Substitutions in a minibinder against the UPF0301 protein Rru_A3059

The target was Rru_A3059 from Rhodospirillum rubrum: MPTLLQKHEGYLTGHCLVAMPGMGDPRFEGTVIYLCAHTAEGAMGIVINRELEEISFPDIVGQLGIQPTPFCDDVRVQFGGPVETGRGFVLHTSDYQNEGTLSVDDSMALTATLDVLRAIASGDGPMRVIMALGYAGWGAGQLDGELKGNVWLTVPADRQLVFETAVKDKYTTAMGRLGIDPRLLSENAGHA

The starting design was an 81-residue minibinder: MSERYRRLYAALMEELERELEELDREFERRARRGGEANLDGDDPADSPYYQFFLRALKRQQRDRILERYDEILETLERLDQ

Predicted starting complex, target first:
Amino acid sequence: MPTLLQKHEGYLTGHCLVAMPGMGDPRFEGTVIYLCAHTAEGAMGIVINRELEEISFPDIVGQLGIQPTPFCDDVRVQFGGPVETGRGFVLHTSDYQNEGTLSVDDSMALTATLDVLRAIASGDGPMRVIMALGYAGWGAGQLDGELKGNVWLTVPADRQLVFETAVKDKYTTAMGRLGIDPRLLSENAGHA
Amino acid sequence: MSERYRRLYAALMEELERELEELDREFERRARRGGEANLDGDDPADSPYYQFFLRALKRQQRDRILERYDEILETLERLDQ
């Protein structure tokens, strides 16, 4: 039986990257990044443990021409990463789909169109959402090289880590799922 | 594999090609427009990482098209018995 569809293996789409202590890039120290896409062409991810307190979701939808509603009041806004910090993405549960929705796996999706913001404001949005401004990006082979260099740990993502765990606890929770006490990875332990 | 099967298979492959060509054109249009949810008011036409997102989205839609045609081909093969 012929098959037209090919599957990809060895990439970490749908995983979280967890920054190793002492990774050396202050933009990413202490971060947990949800990988929305990872292919031979590069990778894209959303930081999920850095809130933006200076701008609210009602402010964002208002600036984009959408009337804020009480459904907007509980949506958290994250610093998604250092690239294009004015560009918005909604990381959400897969119960919402449209033509601009990238399905990451059976549980989670990423949407970059205004339609998802309108759906949230009308009460018809995804069950769980994170509004992200900006994102993390990697060129071809770049993330693969960083993984070989041990600057990231990886853990499968799930709804509990991404949506149910408090921002301040996500790093420790992710490390705990790997059985790792972050204090055991200190640069002072035999490095010098 | 009957002559009827061969004709239907050829017709399906022509239709698949047309669908994939339309997908290519749609994503070329999206790439030229840029994104909608940008607070800066400027929509950079050549953001390489946004173009990566669009390519990932296109690949996913292409895979859904191919899956549909795989299901059709499986049915056609069953009925050719």

The site on the target combined nonpolar strand residues (Met44, Phe89, Leu102, Met131, Leu133), helical residues (Ile60, Leu64, Leu114, Leu117) and loops bearing Glu41, Glu84, Arg87 and Tyr135. The binder met it mainly with its second helix and the preceding loop. All complexes were modeled, and all binding outcomes were predictions rather than measurements. Each step altered the best design so far, called the reference, and was compared with it.

Step 1 changed binder Glu36 to Asp, Tyr49 to Asp and Gln61 to Asn. Glu36 and Gln61 had hydrogen-bonded to the target backbone at Leu114 and Glu99, respectively, while Tyr49 had rested on target Val83, Tyr135, Gly137 and Trp138. In silico, the substitutions lowered affinity, and they were discarded. No reliable pose emerged. Replacing a ring with a charge on a largely nonpolar patch may have contributed.

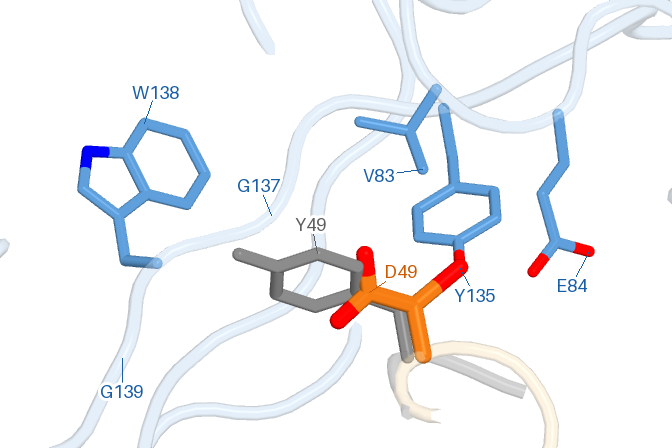
Binder Tyr49 (gray) to Asp (orange), with target Val83, Glu84, Tyr135 and Trp138 in blue. In every panel, a dashed line is a polar contact in that particular model; some don't hold up in repeat predictions, and the text doesn't count them.

Step 2 changed binder Asp42, which had no steady contact, to Val, and Tyr49, on that same patch, to His. The variant's predicted grip tightened slightly, and it became the reference. Val42 grazed target Arg87, and His49 lay against target Tyr135 and Gly137. A smaller ring apparently sufficed, although neither substitution could be credited alone.

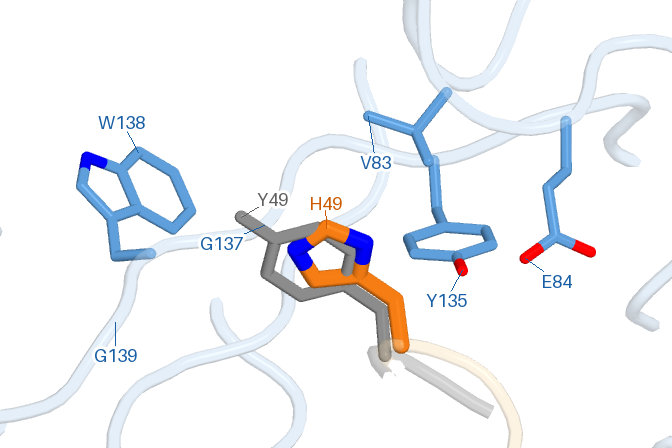
Binder Tyr49 to His, beside target Val83, Tyr135, Gly137 and Trp138.

Step 3 changed binder Glu36 to Phe. The glutamate had touched target Thr113 and Leu114, hydrogen-bonding to the latter's backbone. Swapped into the reference, Phe slightly impaired predicted binding and was dropped. It reached further target residues, including Phe89, Leu117 and Met131, but binder Ala37 stopped packing against target Gly88, and binder Arg30 lost its salt bridge to target Glu99. These disturbances may have outweighed the added packing.

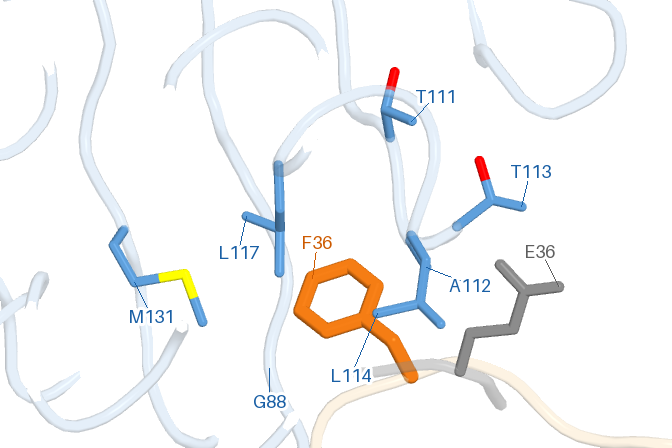
Binder Glu36 to Phe, near target Ala112, Leu114, Leu117 and Met131.

Step 4 changed the same Glu36, still against target Thr113 and Leu114, to Asp. Computed affinity stayed about the same, so the reference stood. Asp36 formed a salt bridge with target Arg87, while binder Gly35 and Ala37 gained backbone hydrogen bonds to target Leu114 and Ala112. One set of polar contacts seemed to substitute for another.

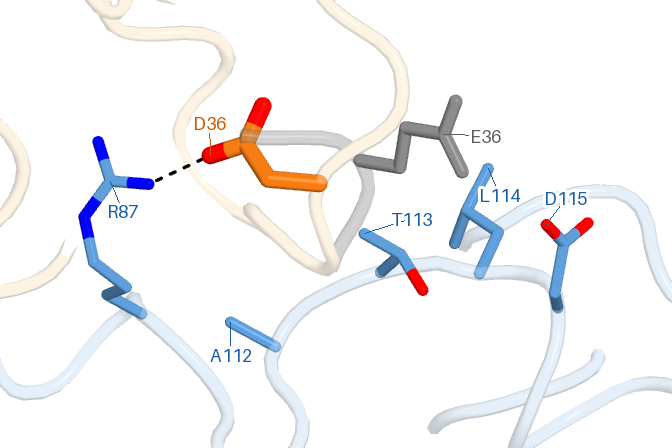
Binder Glu36 to Asp, with target Arg87, Thr113 and Leu114.

Step 5 changed binder Arg59 to Gln, Gln60 to Thr and Glu77 to Met. On the target, Arg59 had hydrogen-bonded to His8, Gln60 had engaged Leu102 and Ser103, and Glu77 had touched Met1. The modeled grip loosened, and the variant was set aside. Gln59 found no lasting partner, Thr60 only brushed target Leu102 and Ser103, and Met77 met target Pro2. Lost hydrogen bonds to target His8 and the Ser103 backbone offered a plausible explanation.

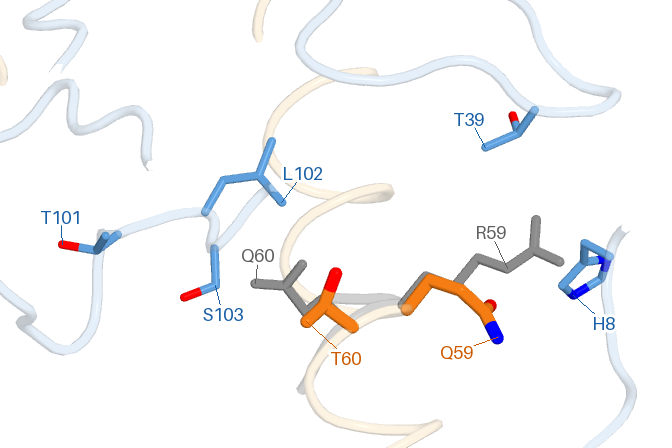
Binder Gln60 to Thr and Arg59 to Gln, near target His8, Leu102 and Ser103.

Step 6 changed binder Ala37 to Asn, Phe52 to Asn and Glu77 to Met. The alanine had paired its backbone with target Gly88, Phe52 had covered the target's own Ala37 and Glu41 through Met44, and Glu77 had touched target Met1. Introduced into the reference, the set greatly impaired predicted binding and was rejected. The binder could not be placed with confidence. A small polar amide was probably a poor replacement for the Phe52 ring, though the other substitutions could also have mattered.

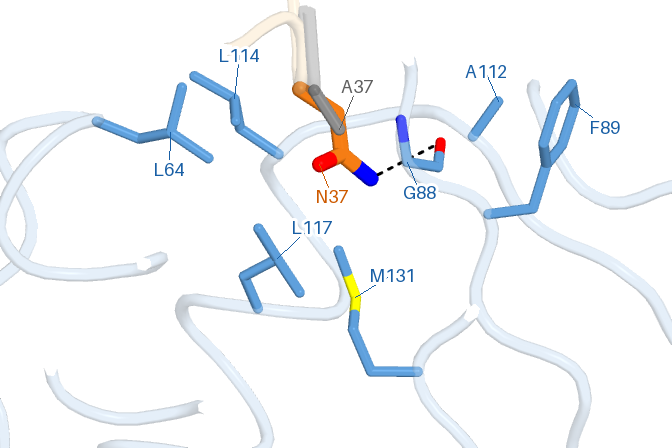
Binder Ala37 to Asn, among target Gly88, Ala112, Leu117 and Met131.

Step 7 changed binder Tyr69, which only grazed target Leu4, to Leu. In silico, affinity fell slightly, and Tyr69 stayed. Leucine made the same marginal contact, but neighboring binder Asp70 lost its hold on target Thr3 and Leu5, suggesting an indirect cost.

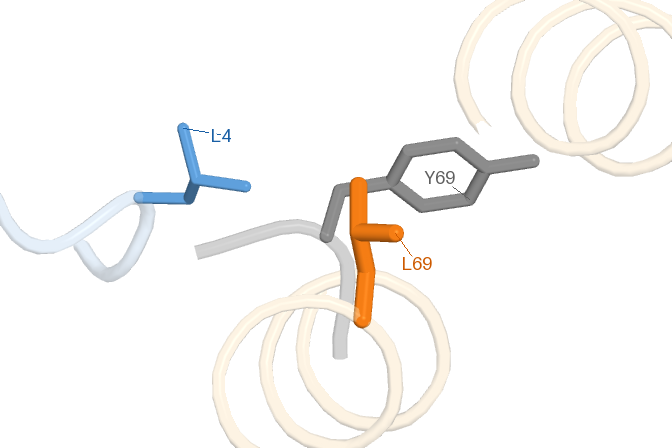
Binder Tyr69 to Leu, beside target Leu4.

Step 8 changed binder Asp40 to Ser and Phe52 to Asn. Asp40 had leaned on target Gly86, and Phe52 on the patch around target Gly42 and Ala43. The predicted grip loosened greatly, and the pair was discarded. No trustworthy pose was obtained. Asn52 was common to this step and step 6, strengthening the inference that these small target residues needed a broad nonpolar partner, although it was not tested alone.

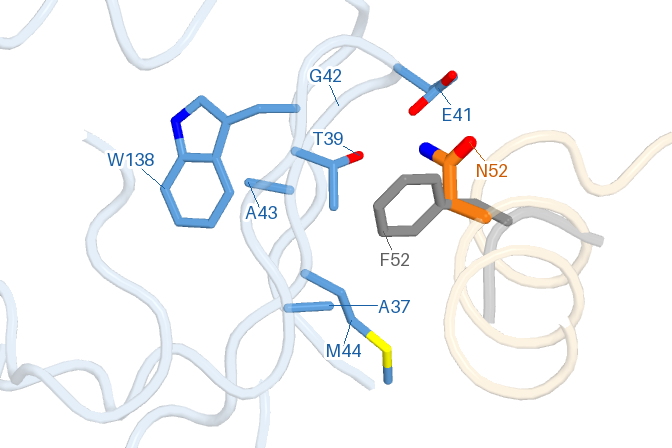
Binder Phe52 to Asn, with target Ala37, Glu41, Gly42, Ala43 and Met44.

Step 9 changed binder Leu39 to Gln. The leucine had nestled among target Ile60, Gln63, Leu64 and Leu133, with a backbone hydrogen bond to target Gly86. Placed in the reference, Gln impaired predicted binding and was not kept. The pose became uncertain. This mostly hydrophobic pocket probably offered an amide little to replace the hydrogen bonds it would give up with water.

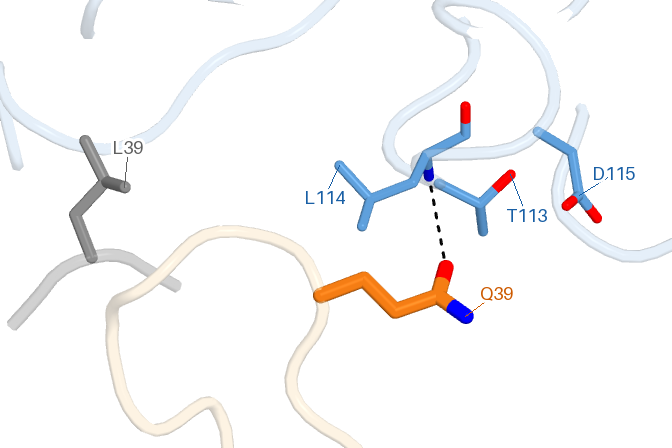
Binder Leu39 to Gln, with the old binder laid onto the new pose near target Thr113, Leu114 and Asp115.

Step 10 changed binder Glu36 to Asp, Ala37 to Ile and Phe53 to Tyr. Glu36 had touched target Thr113 and Leu114, Ala37 target Gly88, and Phe53 target Met44, Phe89, Leu102, Leu110 and Ala112. In silico, affinity rose, and the variant became the reference. Ile37 added packing against target Ala112, Thr113, Leu114 and Leu117, Asp36 paired with target Arg87, and Tyr53 hydrogen-bonded to the target backbone at Gly100 and Ala112. Since Asp36 alone had been neutral, the gain likely involved the fuller nonpolar packing of Ile37, the bonds of Tyr53, or both.

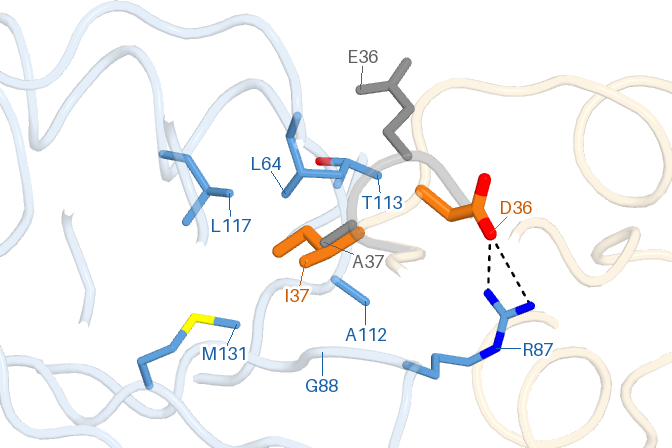
Binder Ala37 to Ile and Glu36 to Asp, among target Arg87, Gly88, Ala112 and Leu117.

Step 11 changed binder Gln60 to Asn. The glutamine had lain against target Leu102 and Ser103, hydrogen-bonding to the serine's backbone. The modeled grip tightened, and Asn60 was carried forward. It preserved those contacts, while binder Ile37 reached target Met131, His49 target Trp138, and Tyr50 target Phe89. The Asp36 salt bridge and Tyr53 hydrogen bonds disappeared. An amide shorter by one methylene may have let the binder settle more closely.

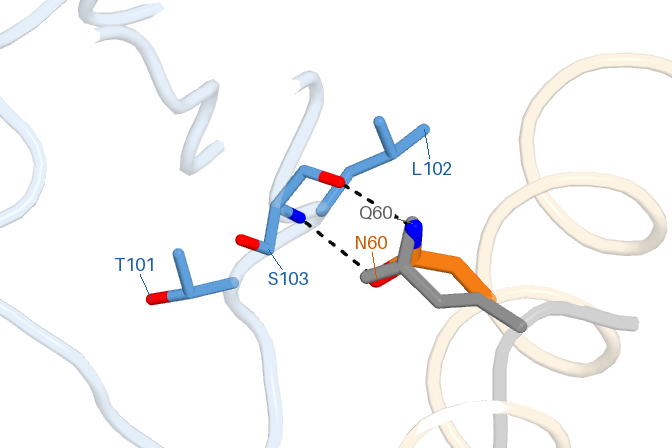
Binder Gln60 to Asn, beside target Thr101, Leu102 and Ser103.

Step 12 changed binder Leu39, in the pocket lined by target Ile60, Leu64 and Leu133, to Phe. Swapped into the reference, Phe left predicted binding about the same and was not adopted. It retained the leucine's partners and backbone hydrogen bond. Together with step 9, this suggested that nonpolar character mattered more here than exact shape.

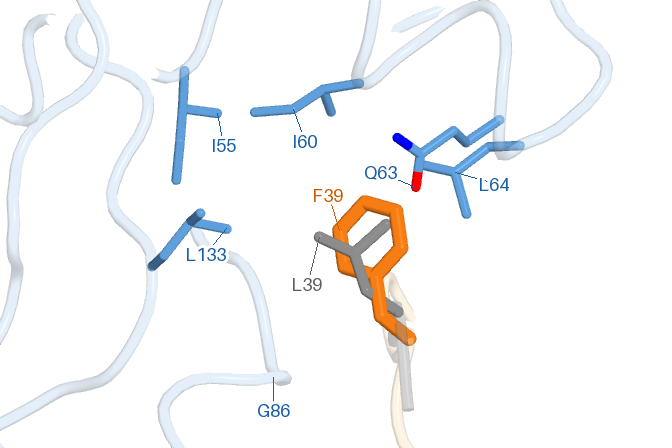
Binder Leu39 to Phe, among target Ile60, Gln63, Leu64 and Leu133.

Step 13 changed binder His49 to Asp, Tyr53 to Phe and Gln61 to Asn. His49 had covered target Val83, Tyr135, Gly137 and Trp138, Tyr53 had occupied the patch around target Phe89, and Gln61 had bonded to the backbone of target Thr101. Computed affinity slipped slightly, and the reference was retained. Asp49 lost target Gly137 and Trp138, Phe53 added target Met44, and Asn61 bonded to target Glu99 instead. Reduced packing at position 49 was a plausible cause, but Asn61 accompanied Asp49 both here and in step 1.

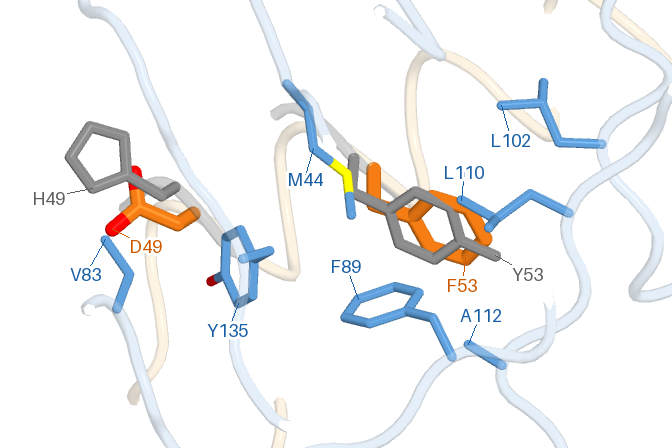
Binder Tyr53 to Phe and His49 to Asp, with target Met44, Val83, Phe89 and Tyr135.

Step 14 changed binder Leu39 to Phe and Asp40 to Thr. Leu39 had occupied its hydrophobic pocket, while Asp40 had skimmed target Gly86. The predicted grip neither tightened nor loosened appreciably, and the reference stood. Thr40 settled against target Glu84, Gly86 and Arg87, but Phe39 missed target Leu133, and binder Gly35 and Ile37 lost backbone bonds to target Leu114 and Ala112. Gains and losses apparently canceled.

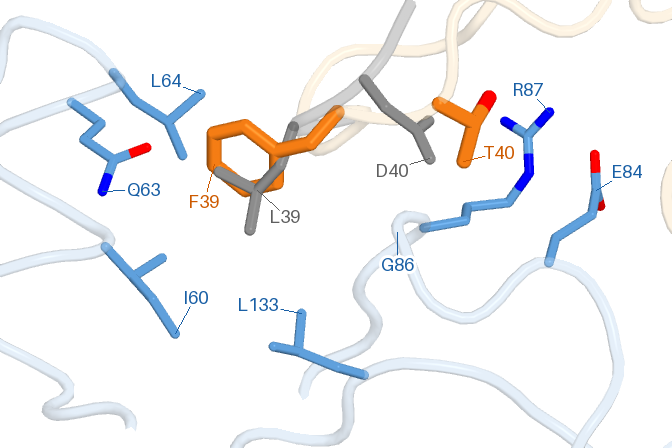
Binder Leu39 to Phe and Asp40 to Thr, near target Ile60, Leu64, Gly86 and Arg87.

Step 15 changed binder Gly35 to Phe, Ala56 to Val and Gln61 to Gly. Gly35 and Gln61 had bonded to the target backbone at Leu114 and Thr101, and Ala56 had lightly touched target Ala37 and Leu102. Introduced into the reference, the set scarcely altered predicted binding and was not kept. Phe35 made only the existing backbone bond, Val56 packed more fully, and Gly61 lost contact. The Gln61 bond was perhaps dispensable, or its loss was offset.

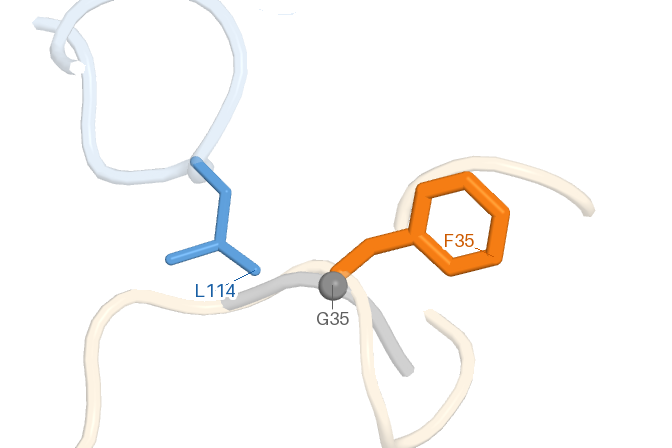
Binder Gly35 to Phe, beside target Leu114.

Step 16 changed binder Asp63 to Trp and Asp70 to Arg. Asp63 had touched target Leu5, and Asp70 had held target Thr3 through Leu5 by packing and hydrogen bonds. In silico, affinity was essentially unchanged, and both aspartates stayed. Trp63 lay on target Met1 and Pro2, while Arg70 had no stable partner. The precise contacts with the target's amino-terminal tail seemed exchangeable here.

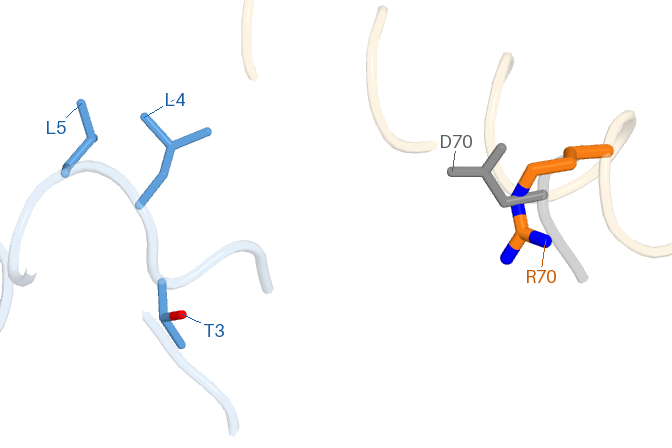
Binder Asp70 to Arg, near target Thr3, Leu4 and Leu5.

Step 17 changed binder Gly35 to Ser, Ile37 to Tyr and Asn60 to His. Gly35 had bonded to target Leu114, Ile37 had sat among target Gly88, Ala112, Leu117 and Met131, and Asn60 had engaged target Leu102 and Ser103. The modeled grip loosened, and the variant was dropped. Ser35 and His60 kept the earlier contacts. Tyr37 extended to target Ile60, Leu64 and Leu133, while binder Leu39 lost packing against target Gln63, Leu64 and Gly86. The large ring may have crowded Leu39 out of its pocket.

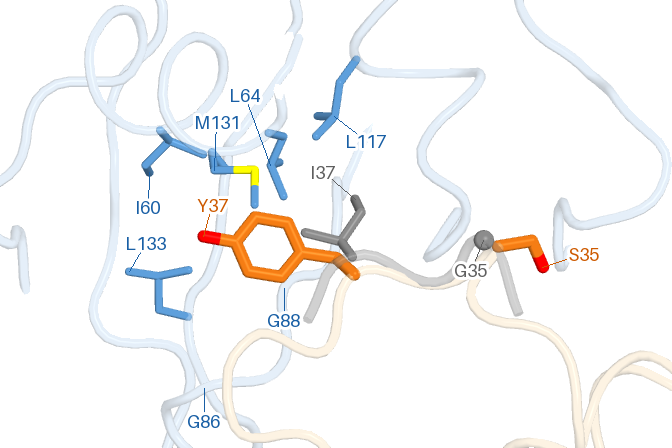
Binder Ile37 to Tyr and Gly35 to Ser, with target Ile60, Leu64, Met131 and Leu133.

Step 18 changed binder Leu57 to Met and Glu77 to Trp. Leu57 had rested on target Gly100 through Leu102, and Glu77 on target Met1. Placed in the reference, the pair impaired predicted binding and was discarded. Both new residues kept the same partners, so local contacts did not explain the result. Farther away, binder Ile37 lost target Met131 and binder His49 lost target Gly137.

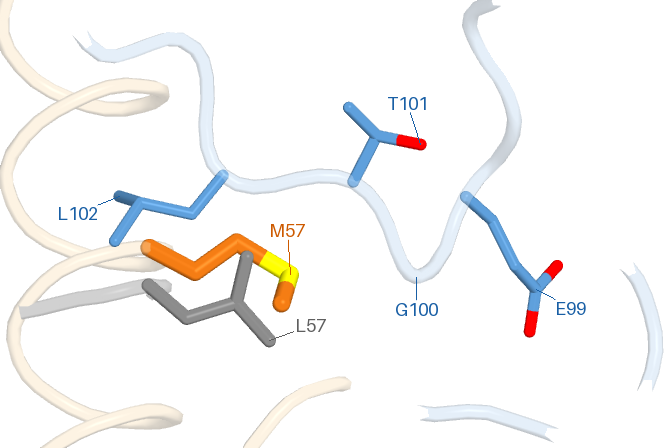
Binder Leu57 to Met, beside target Gly100, Thr101 and Leu102.

Step 19 changed binder Leu16, which touched target Leu4 from the first helix, to Phe. In silico, affinity hardly moved, and Leu16 stayed. Phe16 made no persistent contact, and binder Leu66 let go of target Leu4 and Leu5, suggesting that this peripheral packing contributed little.

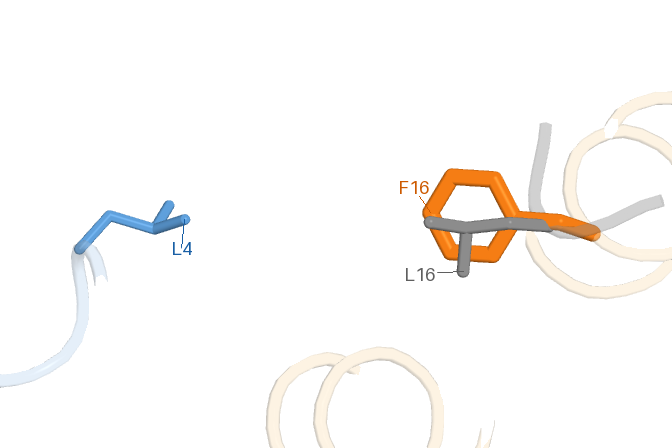
Binder Leu16 to Phe, near target Leu4.

The best design overall was the reference established in step 11: MSERYRRLYAALMEELERELEELDREFERRARRGGDINLDGVDPADSPHYQFYLRALKRNQRDRILERYDEILETLERLDQ

It carried Glu36 to Asp, Ala37 to Ile, Asp42 to Val, Tyr49 to His, Phe53 to Tyr and Gln60 to Asn. Its predicted binding was far better than that of the starting design, although the interface was modeled with only moderate confidence.

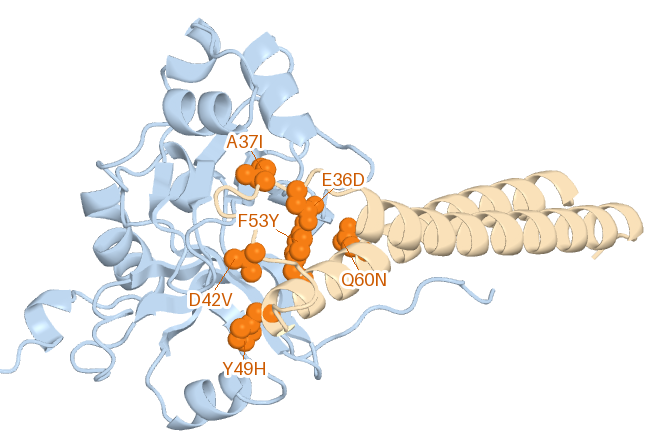
The final complex, with the target pale blue, the binder pale orange and side chains that differ from the start as orange spheres.

In the binder's loop, the predictions favored backbone hydrogen bonds from positions 35, 37 and 39, combined with nonpolar packing. Position 39 accepted Leu or Phe against target Ile60 and Leu64, but not polar Gln. Position 37 appeared best served by a medium-sized hydrophobe such as Ile, since variants containing Asn or bulky Tyr fared worse. At position 36, either acidic residue was slightly preferable to Phe, despite the ring's wider contacts.

Along the binder's second helix, the predictions favored Phe52 over target Gly42 and Ala43, an aromatic residue at 53 against target Phe89, and a ring such as His at 49 against target Tyr135. They argued against Asn52 and, less firmly, Asp49, although these preferences all rested on combined substitutions. The clearest isolated gain in predicted affinity came from the short amide of Asn60 facing the backbone of target Ser103, whereas larger side chains facing the target's amino-terminal tail brought no computed benefit.